User: How does a binder cover a greasy, mostly helical patch while satisfying the polar and charged groups around it? That is the problem posed by this anti-sigma factor antagonist from Bacillota.

Target: MKNITIPENFSVEEASEYRKKLNELIENGEKDFTLDFSNCTFIDSTGLGVLVGVYKKCNELNGNFVVQSITNPQVLKIFKLTRLDKVFNIAK

Starting minibinder, 67 residues: SRERAARLLAKFERAYREAVRRARDDSPRSRNVLALFEVVRDIVLFNGKFSEAEIEEIFRELLAAAN

Here is the predicted structure of the unmutated complex.
């Protein structure tokens, strides 16, 4: 299980850096991820796209994808708006 | 079913066309909303967890966010 801390701002440049990092981990054989959102106060569609991409690859590899500790109301609102809160495994 | 998939795709296309119309200002906010429609299409629309009524509600909420 790989634990990844999501930055305070998970959009555009930051999200693109994490896309590259997470894809490299997957290429190296990681298929089980916990993504910690406790520090995250902003996410946009680029950030969501990174999450969806990793989620799909984990599923293809029969791995686990967990989103943890969504504490910021605006971030939670985006997950609820897209219904990703019902698609992803959300943990405390 | 093929019939359900066709209805859902038609609903998506109608909502997406309206979102494109609202996004004529080509702002970062407008582009972000259009990308949220793509997220919903890619992961939500056909995954089987949502009723057609729920999918219509998702589209209405996304369109409201486009304003």
């Amino acid at each position: 299980m790989k634990n990844i801390t999501i930055p305070e701002n998970f959009s555009v440049e930051e999200a693109s850096e994490y896309r590259k990092k997470l894809n490299e981990l997957i290429e190296n054989g990681e298929k089980d991820f916990t993504l910690d959102f406790s520090n995250c106060t902003f996410i946009d569609s680029t950030g969501l796209g990174v999450l969806v991409g990793v989620y799909k690859k984990c599923n293809e590899l029969n791995g686990n994808f967990v989103v943890q500790s969504i504490t910021n109301p605006q971030v939670l609102k985006i997950f609820k708006l897209t219904r990703l809160d019902k698609v992803f495994n959300i943990a405390k | 079913s093929r019939e359900r998939a066709a209805r859902l795709l038609a609903k998506f296309e109608r909502a997406y066309r309206e979102a494109v119309r609202r996004a004529r200002d080509d702002s970062p906010r407008s582009r972000n909303v259009l990308a949220l429609f793509e997220v919903v299409r890619d992961i939500v629309l056909f995954n089987g967890k949502f009723s057609e009524a729920e999918i219509e509600e998702i589209f209405r909420e996304l369109l409201a966010a486009a304003n």

Advisor: The structures and binding effects here are inferred by computation, not observed. The binder's second helix lays Val40 and Ile43 against the target, while its Asn32 hydrogen-bonds to target Ser45. Binder Phe50, in a loop, and Ile58 and Glu61, in the third helix, gather around target Arg83. Each candidate is compared with the incumbent, the best design so far.

User: Is the A35G variant a poorer binder than the starting design?

Advisor: No, it is predicted to be far better, and becomes the incumbent. Alanine and glycine at this second-helix position both just graze target Ser45. However, binder Asn32 gains a hydrogen bond from its backbone to that serine, and binder Leu36 reaches target Ile78. Losing the methyl may let the helix settle closer.

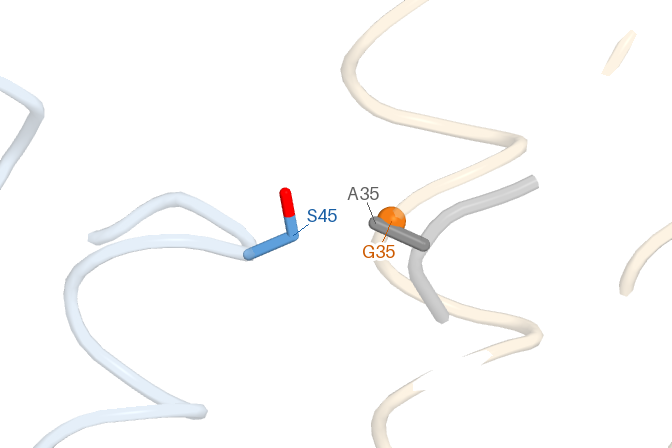
A35G beside target Ser45, with the old side chain gray, the new one orange and target residues blue. Each close-up shows one of several predicted models, with close polar atoms joined by dashes; the text follows the consensus of the predictions, so the two can differ.

User: Does F46P+A65L leave affinity intact?

Advisor: Predicted affinity actually increases, so both mutations are kept. In the binder's loop, Pro46 gives up the contacts of Phe46 with target Tyr55, Lys56 and Asn59. Third-helix Leu65, like the alanine, only brushes target Leu81. Meanwhile, the backbone of binder Asp42 hydrogen-bonds to target Lys56, and binder Ile43 meets target Val52 and Lys56. Proline may reshape the loop, but neither mutation can be credited alone.

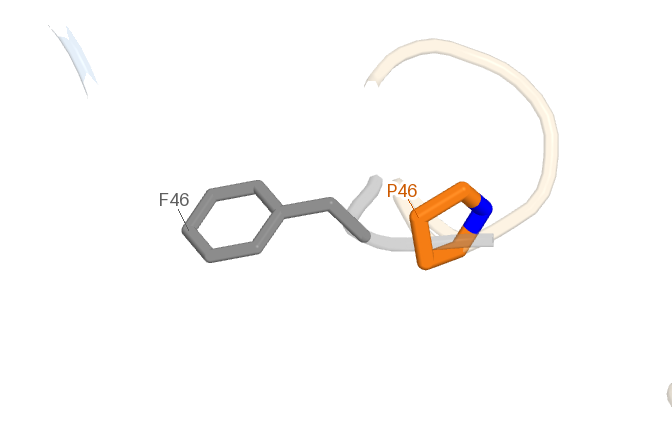
F46P, with the old binder laid onto the new pose and no target residue close enough to draw.

User: Would ordering L9F give me a better binder than I have now?

Advisor: No, a worse one is predicted. Neither residue at this first-helix position steadily touches the target, yet the second helix loses contacts with target Ile78, Leu48 and Lys56 while its Val44 gains others. The ring may shift how the binder's helices fit together.

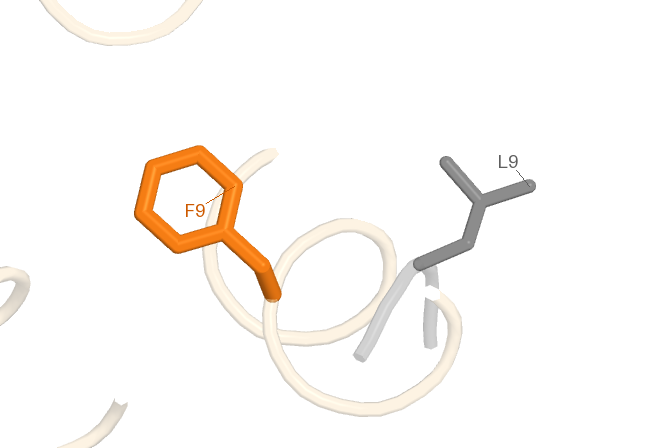
L9F, with the old binder overlaid on the new pose and no target residue in range.

User: Is the V39I variant a poorer binder than the incumbent?

Advisor: No, it is modelled as equivalent, so valine stays. The longer second-helix side chain keeps target Leu48 and adds Val52 and Leu84, but binder Asp42 loses its backbone hydrogen bond. These changes may cancel.

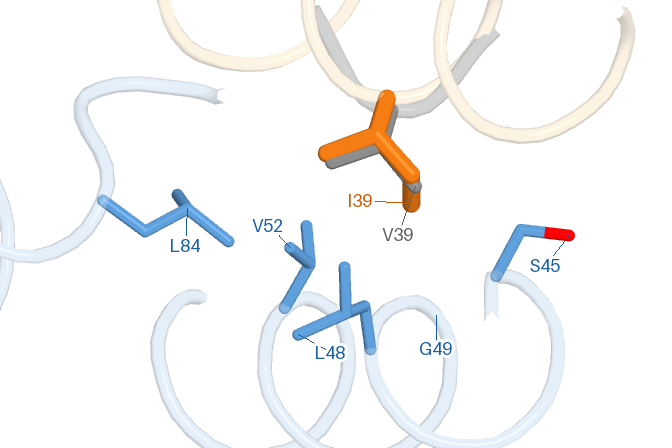
V39I among target Ser45, Leu48, Gly49, Val52 and Leu84.

User: Does I43F leave affinity intact?

Advisor: No, computed affinity drops sharply. This second-helix position retains target Val52, Tyr55, Lys56, Leu84 and Val87, and adds Phe88. However, binder Leu36, Val39 and Asp42 lose their respective contacts with target Ile78, Leu48 and Lys56. The bulky ring probably wedges the helix out of place.

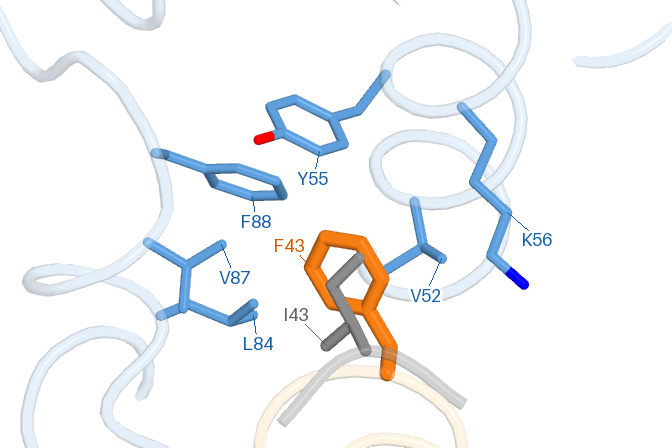
I43F among target Val52, Tyr55, Lys56, Leu84, Val87 and Phe88.

User: Would ordering I43A give me a better binder?

Advisor: Yes, a better one is predicted, and it becomes the incumbent. Of the isoleucine's partners, alanine keeps only target Val52, while binder Val39 now reaches target Thr82. A small side chain here seems to help the rest of the helix sit well, even though it touches less itself.

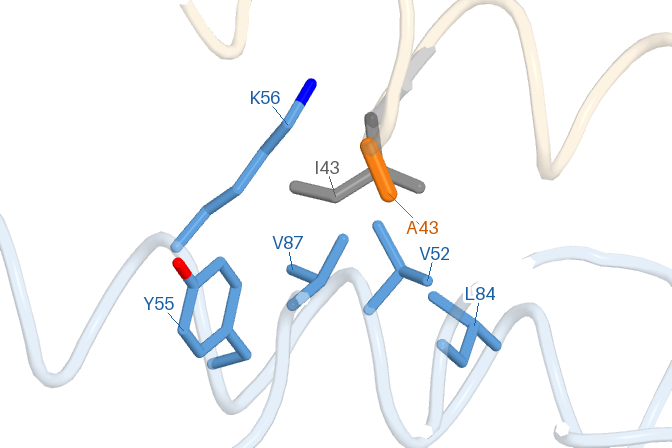
I43A with target Val52, Tyr55, Lys56, Leu84 and Val87.

User: Is the E61D variant a poorer binder than the incumbent?

Advisor: No, predicted binding is equivalent, and glutamate stays. The shorter acid preserves the salt bridge from the third helix to target Arg83 and also rests against target Leu81. Binder Glu57 pairs with the same arginine, while binder Val39 leaves target Thr82. Either acid appears to serve.

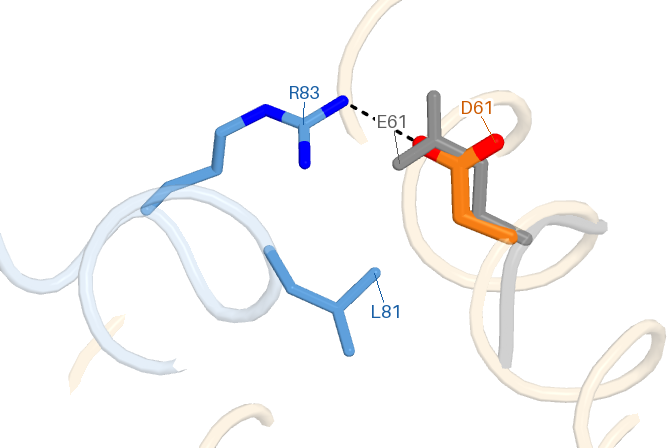
E61D beside target Leu81 and Arg83.

User: Does F50E leave affinity intact?

Advisor: No, modelled affinity falls steeply. The loop's phenylalanine lies against target Arg83, Lys86 and Val87, whereas glutamate merely skims Lys86. Binder Lys49 loses its hydrogen bond to that lysine's backbone, and binder Val39 loses target Thr82. Despite the positive charges, this spot apparently prefers a nonpolar partner for its hydrocarbon stems.

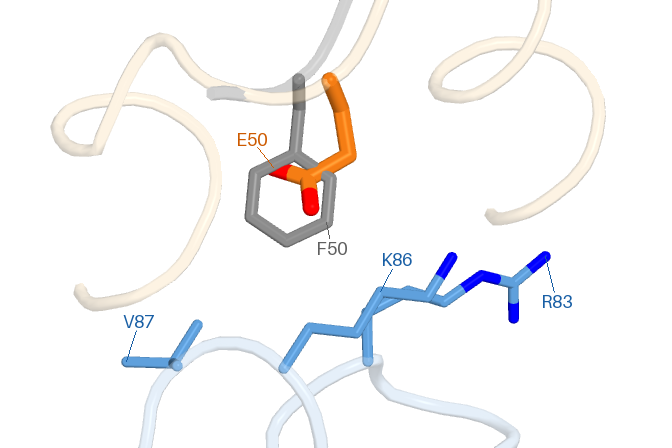
F50E beside target Arg83, Lys86 and Val87.

User: Would ordering D42V+L62A give me a better binder?

Advisor: No, a far worse one is expected. In the binder's second helix, Val42 lacks the backbone hydrogen bond to target Lys56. In its third, Ala62 scarcely reaches target Leu81, which leucine covered. Binder Leu36, Val39 and Phe50 also shed contacts, although Val44 gains some. Either mutation, or both, could be responsible.

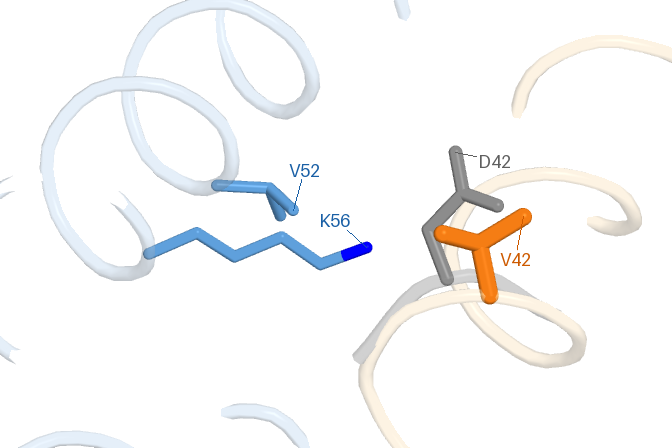
D42V near target Val52 and Lys56.

User: Is the A43V+I58Y variant a poorer binder than the incumbent?

Advisor: Yes, far poorer in the prediction. Binder Val43 touches target Val52 as alanine does. In the third helix, Tyr58 trades target Arg83 for Leu81 and Thr82, hydrogen-bonding to the threonine's backbone. Binder Asn32, Leu36 and Val39 all lose interactions. Added bulk may displace the second helix, but the two effects cannot be separated.

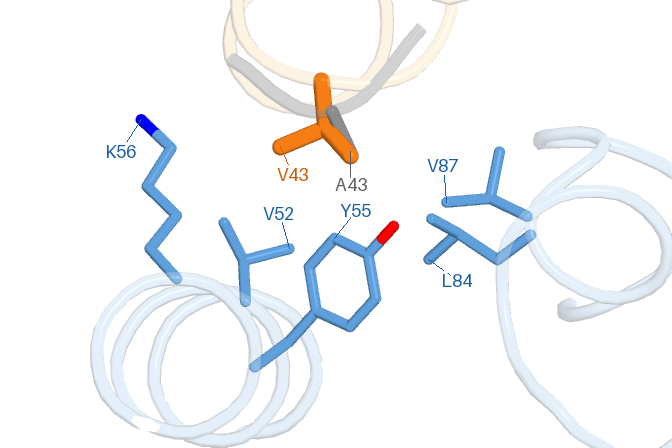
A43V with target Val52, Tyr55, Lys56, Leu84 and Val87.

User: Does V44G leave affinity intact?

Advisor: No, predicted affinity drops. Binder Val44 only brushes target Thr82, Arg83 and Val87, and glycine makes no lasting contact. So small a loss explains little, though glycine's flexibility may loosen this end of the second helix.

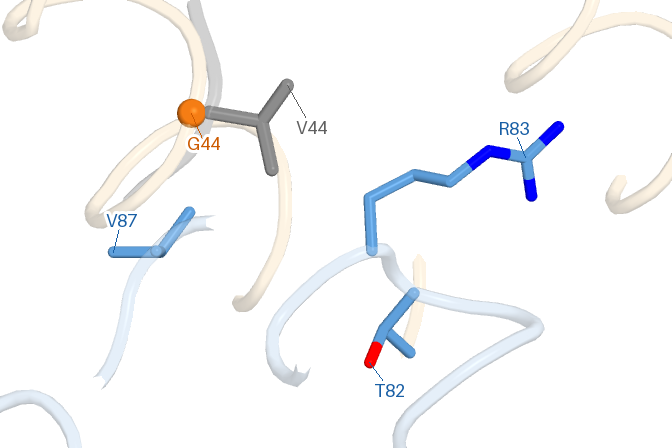
V44G near target Thr82, Arg83 and Val87.

User: Would ordering E61W give me a better binder?

Advisor: No, it is computed to bind worse. Tryptophan leans on target Leu81 but forfeits the salt bridge to target Arg83. Binder Glu57 picks up that arginine, yet binder Leu62 loses target Leu81 and binder Val39 loses target Thr82. The missing charge and crowding by the ring may both matter.

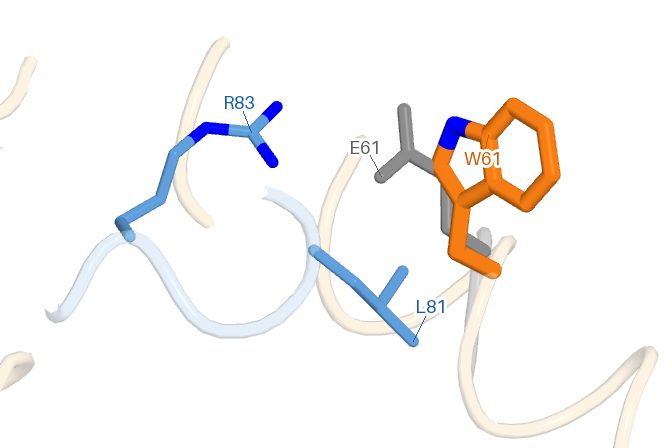
E61W beside target Leu81 and Arg83.

User: Is the L36Y variant a poorer binder than the incumbent?

Advisor: Yes, it is predicted to be much poorer. This second-helix position keeps target Ser45 and Ile78 and adds Leu48 and Thr82, so the contacts do not explain the decline. A rigid ring with a polar hydroxyl may fit badly where leucine sits.

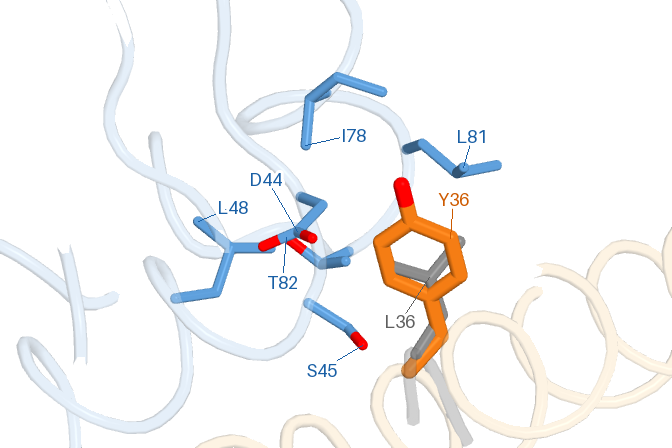
L36Y among target Asp44, Ser45, Leu48, Ile78, Leu81 and Thr82.

User: Does V44I+L65Y leave affinity intact?

Advisor: No, expected affinity falls a long way. Both positions go from glancing to firmer contact, binder Ile44 with target Arg83 and binder Tyr65 with target Ile78 and Leu81. Binder Val39, though, loses target Thr82. The larger residues may prop the interface apart, but neither is tested alone.

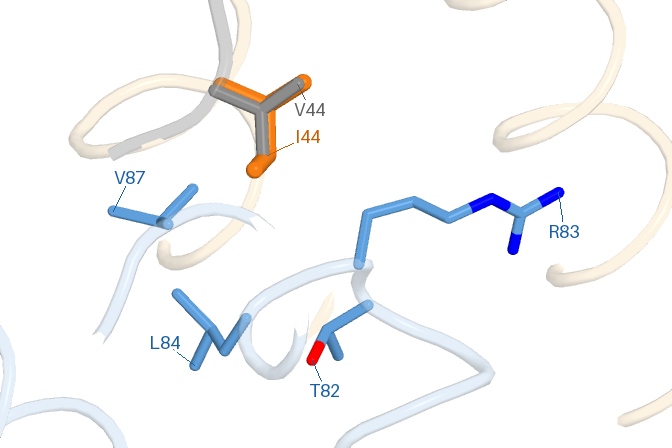
V44I near target Thr82, Arg83, Leu84 and Val87.

User: Would ordering D42Y give me a better binder?

Advisor: No, an equivalent one is predicted, so aspartate stays. The hydrogen bond to target Lys56 survives, plausibly because it uses the binder's backbone and needs no acidic side chain.

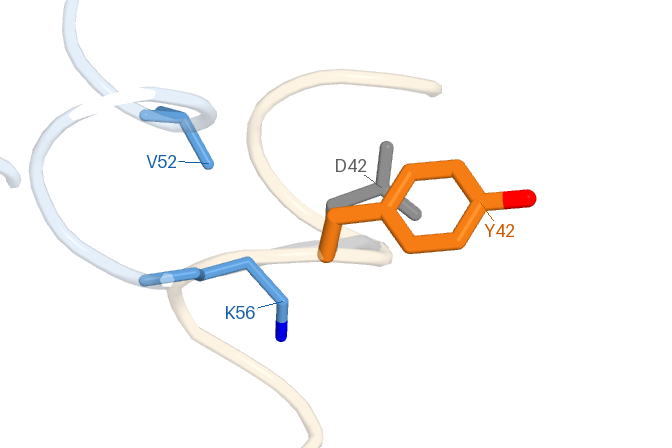
D42Y near target Val52 and Lys56.

User: Is the A64R variant a poorer binder than the incumbent?

Advisor: No, modelled binding is about the same, and the incumbent stands. Neither alanine nor arginine at this third-helix position holds a contact with the target, which probably explains the tolerance.

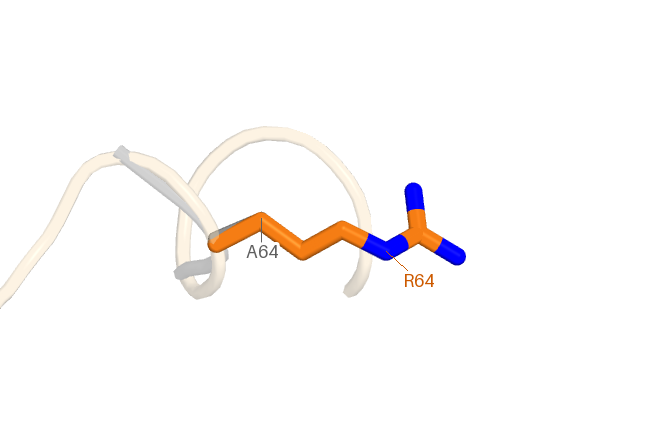
A64R, with no target residue near enough to show.

User: Which candidate comes out best overall?

Advisor: The one carrying A35G+I43A+F46P+A65L. It is predicted to bind far better than the start, and its interface is modelled with confidence.

Final sequence: SRERAARLLAKFERAYREAVRRARDDSPRSRNVLGLFEVVRDAVLPNGKFSEAEIEEIFRELLALAN

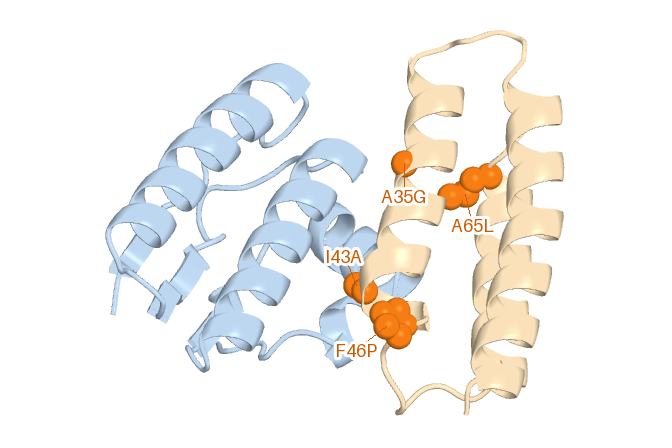
The final complex, with the target pale blue, the binder pale orange and side chains that differ from the start as orange spheres.

User: What does this target want from a binder?

Advisor: The predictions favor a closely seated second helix. On the binder, that means small Gly35 and Ala43, polar Asn32 to hydrogen-bond with target Ser45, and modest aliphatic residues at 36, 39 and 40 to cover target Leu48, Ile78, Thr82 and Leu84. Binder position 42 engages target Lys56 through its backbone and accepts aspartate or tyrosine, while position 44 does better with valine than glycine.

Beyond that helix, they favor the binder's Phe50 ring against target Arg83, Lys86 and Val87, with binder Lys49 bonding to the target backbone nearby. An acid at binder position 61 pairs with target Arg83, and the binder's aliphatic Ile58 and Leu62 rest on target Arg83 and Leu81 respectively. Binder Pro46 and Leu65 are supported only as a pair.

The predictions argue against aromatic bulk at binder positions 9, 36, 43 and 61, and against an acid at 50. A larger side chain often touches more of this target, but the fit of the whole helix appears to matter more.